# Reading a nanobody interface on mouse Fgd5

A phenylalanine juts from a helix lined with basic and polar side chains in mouse Fgd5 (FYVE, RhoGEF and PH domain-containing protein 5). This largely helical surface is the target site for the nanobody below.

Target sequence: RALVIAQELLSSEKAYVQMLQHLSLDFHGAVLRALENVEQEGREPLAQEELRQGLRELPAICDLHQGILESLEQRLGDCGEGQPQVADIFLAREQEFEHHAAHILQFDRYLGLLAESCLLSPRLATTVREFEQSSQGGGQSMKHRMLRVVQRLFQYQVLLTDYLNNLCPDSAEYDNTQSALTLISKVTDRANES

Starting nanobody: QLQLVETGGGLVKPGGSLRLSCVVSGFTFSRYFMAWVRQAPGKELEWVSSISSGGSYTYYEDSVKGRFTISTDNAKNTLYLQMSSLKPEDTAVYYCARESIYDRTFDEYFDHWGQGTQVTVSS

Computed backbone of the complex, before any changes:
Amino acid sequence: RALVIAQELLSSEKAYVQMLQHLSLDFHGAVLRALENVEQEGREPLAQEELRQGLRELPAICDLHQGILESLEQRLGDCGEGQPQVADIFLAREQEFEHHAAHILQFDRYLGLLAESCLLSPRLATTVREFEQSSQGGGQSMKHRMLRVVQRLFQYQVLLTDYLNNLCPDSAEYDNTQSALTLISKVTDRANES
Amino acid sequence: QLQLVETGGGLVKPGGSLRLSCVVSGFTFSRYFMAWVRQAPGKELEWVSSISSGGSYTYYEDSVKGRFTISTDNAKNTLYLQMSSLKPEDTAVYYCARESIYDRTFDEYFDHWGQGTQVTVSS
């Protein structure tokens, strides 16, 4: 039923935001500090400069999803016996989704820059290894953890498709959900064009 | 009842090839990211490869990129891992796994696992 699927969207968004917050606060901050604490008088290596610039977008991605989560909590917190209305939450953020597509498309590039930067900085390599070995990660590689950023957009496609299939075709929410799916598909097509 | 069953493991010489299969039942296969994960003796689990819902996008750990190919046959509810140019380092138990969508803690990347199939690369 549509309400059950909307609740699954909420609970999985909550988990996703928690993941983004850990990545943005713990890993991103530690990496930037490791890059800035290098005591050298020369220019910063190009790979590290590009990595730093790419990492700056992670907090913005986190903010986007925090907003989605807050909107979902409000809509579904008040939705006792009524039909859910959640598709416009995504439509209201079309520009933000399209803006972040470039970073999603360059995710493999950023992972390569991280690996290269680790060769140049033993401190950074230690930071990355420690994060990979954290109890929360269970030994997952940094590449697989960072892939989770991309996976959420595909998860939206699954969840919104199931949601759509449980809506009345004549309803405004049905039309809005079709539009949200078109938006998400456009962004995921960009993510595949690596 | 949800099941993932791996087959195709065995003993192979370095440079050889194997194809692993994972037959899936109890859920709509094409709606989930599916993965291969391996564990060498005395080592932690290591993610190997993932394939997106619908099967269109594939991802690989750097050490297997170019040598392994993940694929699906949705009509047979089967996930495959084609392995070539095998090295002794590839020796492990290989697990088929479903990637989580509904992980409440986000610490569990996989919510369902097969029993595993042994791959041994040795002369």

Numbering runs sequentially along each chain and follows no antibody scheme. The structures are models, and every outcome is a prediction computed from them, not a measurement.

That phenylalanine, target F154, initially meets binder F33 and Y57. Nearby, binder E99 hydrogen-bonds to target H144 and Q151 and forms a salt bridge with target R148. Each design edits the parent sequence, meaning the best one so far.

## 1. R31->H/I101->S/D103->W

This design ranks lower than the parent sequence. In CDR1, H31 gives up the arginine's salt bridge to target D162. In CDR3, S101 hydrogen-bonds to target E8 and R152, while W103 spreads over target Y16, R148, Q151, R152 and Q155, where aspartate only grazed A15.

The pose shifts, however, and binder E99 loses its hydrogen bond to target H144. The new contacts may cost more than they return, though no single edit can be blamed.

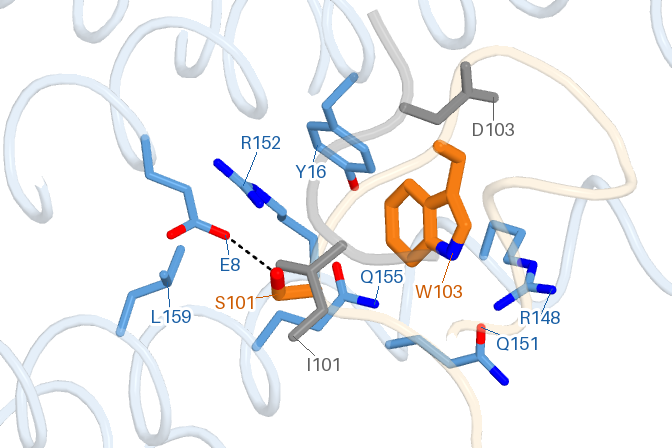
D103->W and I101->S near target E8, Y16, R148 and R152, with old side chains gray, new ones orange and target residues blue. The close-ups each come from a single predicted structure, whose polar contacts are dashed; only those that persist from model to model count as bonds in the text.

## 2. R31->I/F33->Q/Y57->V/I101->Q

The calculation strongly disfavors this combination. It removes the charge paired with target D162, both rings lying against target F154 and the isoleucine on target Q155. No reliable pose emerges, so the importance of those losses can only be inferred.

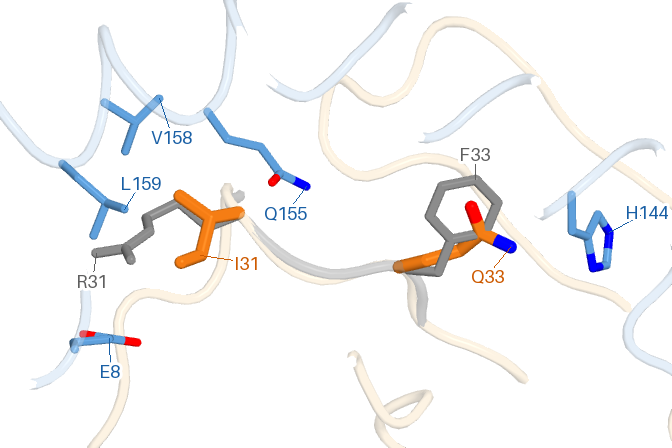
R31->I and F33->Q, with the old binder laid onto the new pose and target Q155, V158 and L159 drawn.

## 3. F33->W/Y57->H/D103->M/T105->S

These edits score above the parent sequence and are carried forward. W33 in CDR1 keeps the contacts with target Q151 and F154 using a larger ring. H57 in CDR2 stays on target N192 but leaves F154. M103 reaches target Y16 and R148, while S105, like the threonine before it, has no lasting partner.

Better packing at 33 or 103 is a plausible explanation, but their effects are not separated.

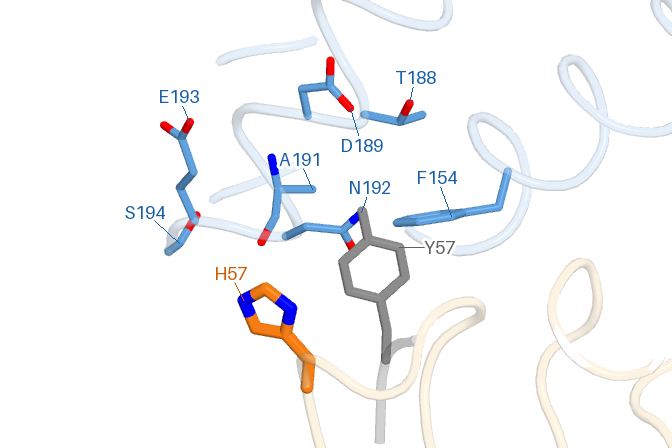
Y57->H beside target F154, A191 and N192.

## 4. E99->Q

The result is a poorer predicted binder. Glutamine is about the size of glutamate but carries no charge. At this CDR3 position it keeps the hydrogen bond to target Q151, while losing the one to H144 and the salt bridge to R148. Neighboring binder S100 also loses backbone hydrogen bonds, suggesting that the acid helps seat the loop against the basic helix.

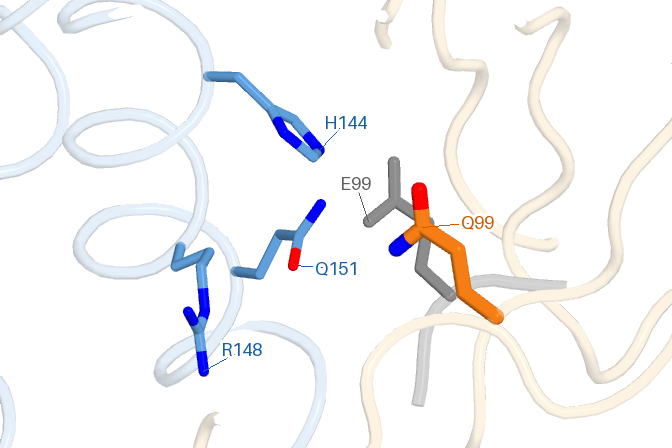
E99->Q among target H144, R148 and Q151.

## 5. M103->E

This design ranks higher and becomes the parent sequence. Methionine's packing against target Y16 and R148 gives way to a salt bridge with R148. Elsewhere, binder R31 gains contact with target V158, and binder E61 hydrogen-bonds to target S141. The gain belongs to this one edit, although it could arise from the charge pairing or the accompanying adjustments.

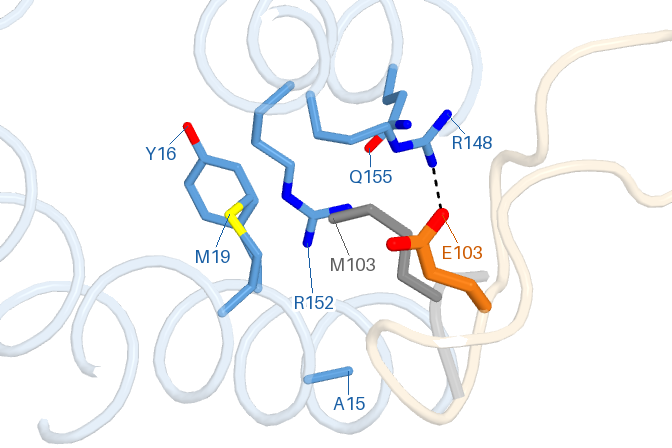
M103->E near target Y16, R148 and R152.

## 6. R31->F/E99->N

The pair scores far below the parent sequence. Both edits remove salt bridges, from binder R31 to target D162 and from binder E99 to target R148. Asparagine is also shorter than glutamate and may not reach its former partners. The model settles on no dependable pose, leaving that explanation tentative.

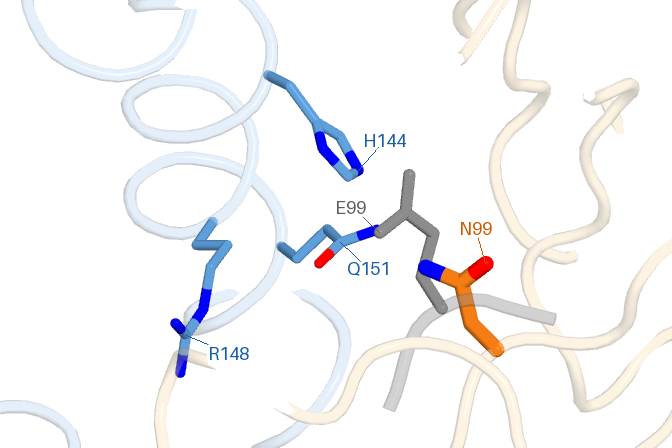
E99->N with target H144, R148 and Q151.

## 7. W33->L/S50->T/E99->Y

This combination is disfavored by the calculation. The smaller L33 still meets target Q151 and F154 but loses V150. In CDR2, T50 rests on target L147, which serine only brushed. Y99 hydrogen-bonds to target H144 but cannot form a salt bridge with R148. The lost charge fits design 4, though reduced packing at 33 may contribute too.

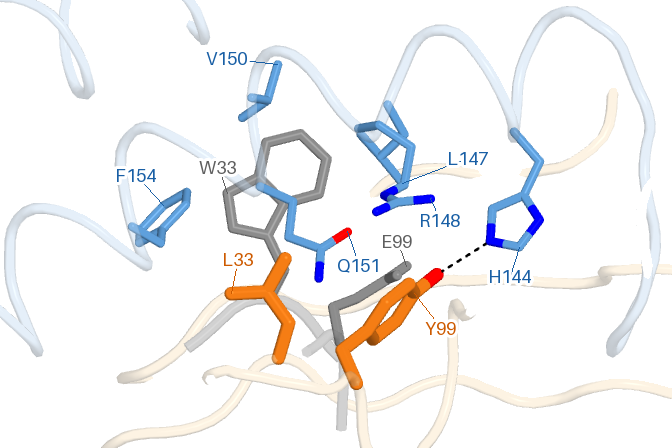
E99->Y and W33->L near target H144, R148, V150 and F154.

## 8. A35->H/H57->Y/I101->V

The design ranks about level, so the parent sequence stays. Y57 lies against target L105, F154 and A191, trading histidine's hydrogen bonds for one to the backbone of target T188. V101 keeps target V158 and L159 but loses Q155.

In CDR1, H35 skims target Q151, where alanine had no stable contact. Binder E99 meanwhile loses its hold on target H144 and R148, which may offset any gains.

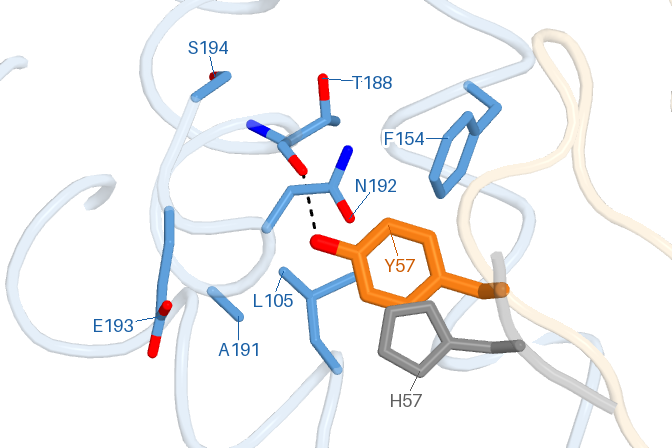
H57->Y near target L105, F154, T188 and A191.

## 9. T28->K/H57->Y/I101->V

This is a better predicted binder, and all three edits are kept. Y57 contacts target A191 and N192, as histidine did, but now hydrogen-bonds to the N192 backbone. V101 touches target Q155 and V158, giving up L159. Position 28 in CDR1 makes no persistent contact before or after.

Design 8 shares two of these edits, but here binder E99 keeps its hydrogen bond to target H144. H35 may therefore have masked a benefit, although an effect of K28 is not excluded.

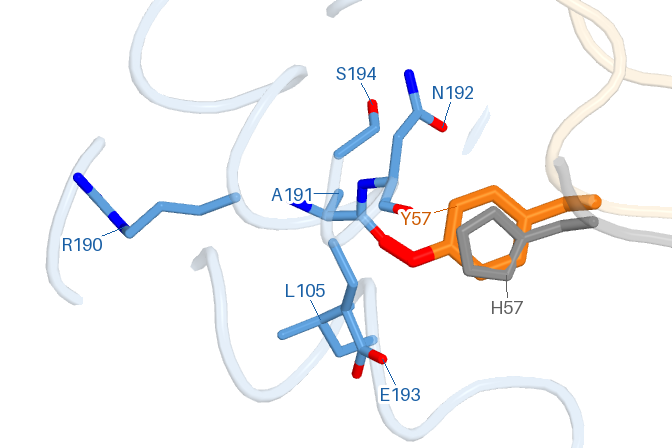
H57->Y beside target A191, N192 and S194.

## 10. R104->Y/D107->N

These CDR3 edits score below the parent sequence. Neither original residue engages the target consistently. Y104 now touches target S11, and N107 hydrogen-bonds to the backbone of target Q136 and G137. Yet binder R31, Y59 and Y109 lose packing against target T161, F107 and R148, respectively. Contacts at the rim apparently fail to repay losses elsewhere.

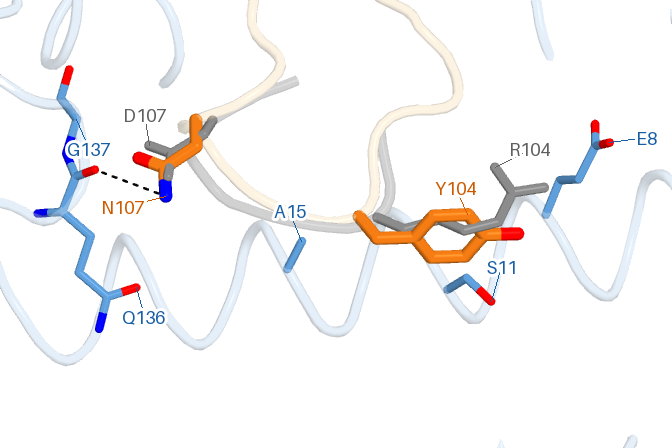
D107->N and R104->Y near target S11, Q136 and G137.

## 11. E103->M/D107->Y

The ranking hardly moves, and neither edit is kept. M103 exchanges the salt bridge with target R148 for contact with target S12, while Y107 finds target S135 and Q136. Binder Y57 lets go of target N192, so gains and losses may cancel.

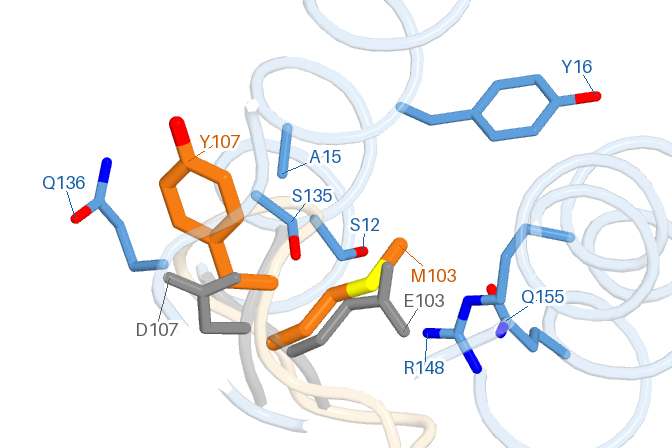
E103->M and D107->Y near target S12, S135, Q136 and R148.

## 12. E103->M

Alone, this edit also scores about even, leaving E103 in place. Methionine loses the salt bridge but settles against target S12 and A15, and its backbone hydrogen-bonds to target S11.

This tempers design 5: glutamate's advantage depends on the surrounding sequence. Here, methionine seems to compensate on a different target helix.

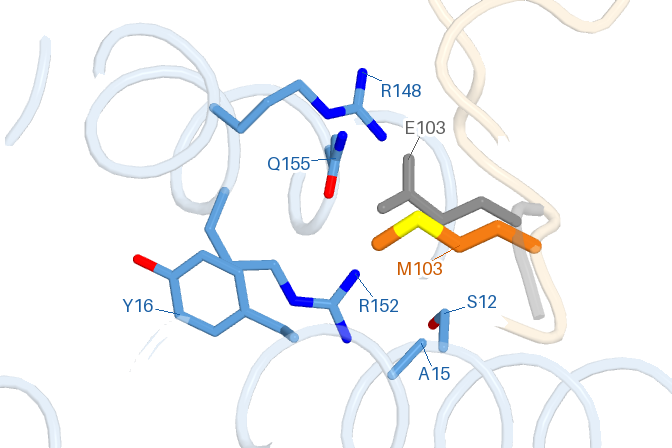
E103->M near target S12, A15 and R148.

## 13. K28->T/R104->K/F106->W

The calculation shows no clear preference, and the parent sequence stands. K104 forms a salt bridge with target E8. In CDR3, F106 covered target Q18 and M19, whereas W106 spans M19, H22, Q136, G137 and R145. Position 28 still lacks a regular partner. The contacts do not explain why this broader footprint brings no gain.

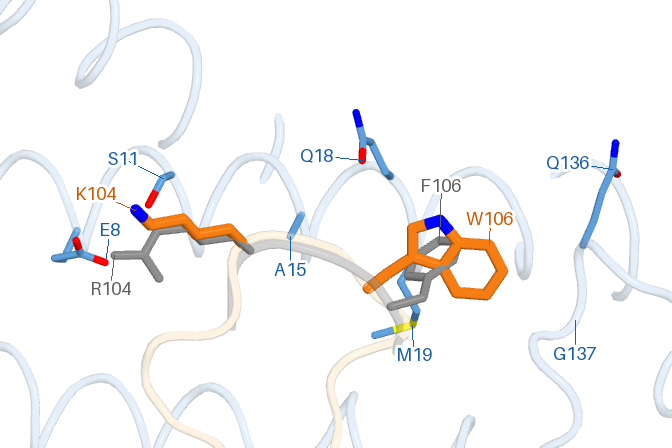
F106->W and R104->K near target E8, Q18, M19 and Q136.

## 14. S53->P/F106->E

This design ranks lower. P53 in CDR2 makes fuller contact with target F154 than serine did. E106 stays against target M19 and hydrogen-bonds to its backbone but loses Q18, while binder Y57 parts from target N192. A charge beside nonpolar methionine may be costly, or proline may constrain CDR2 unfavorably.

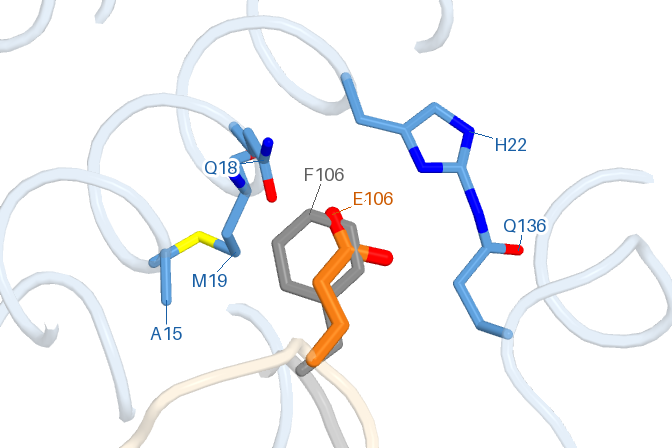
F106->E near target Q18, M19 and H22.

## The best design and what the target favors

Design 9 is the overall best, carrying T28->K/F33->W/I101->V/D103->E/T105->S relative to the start. It ranks far higher than the starting nanobody, with a moderately confident predicted interface.

Final sequence: QLQLVETGGGLVKPGGSLRLSCVVSGFKFSRYWMAWVRQAPGKELEWVSSISSGGSYTYYEDSVKGRFTISTDNAKNTLYLQMSSLKPEDTAVYYCARESVYERSFDEYFDHWGQGTQVTVSS

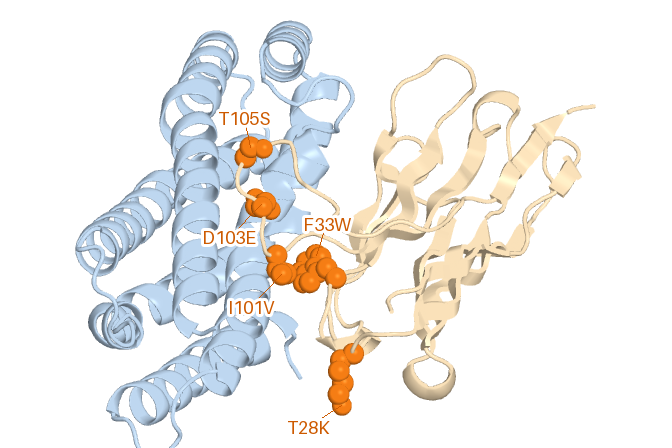
The final complex, with the target pale blue, the binder pale orange and side chains that differ from the start as orange spheres.

The predictions most clearly favor glutamate at binder position 99, facing target H144, R148 and Q151. Every design replacing it ranks lower, even the lone change to glutamine. Glutamate also suits binder position 103, although methionine matches it in the final sequence.

With less certainty, because the edits come in groups, they favor a large aromatic at binder 33 against target V150, Q151 and F154, and tyrosine at binder 57 beside target N192. They also lean toward arginine at binder 31 near target T161 and D162, a branched nonpolar residue at binder 101, and an aromatic at binder 106 over target M19.

The calculation disfavors neutralizing binder E99 or stripping several of these contacts together. Extra contacts from binder positions 104 and 107 bring no predicted gain in the combinations tried, so preserving the interactions along the central helix appears to matter more than widening the footprint.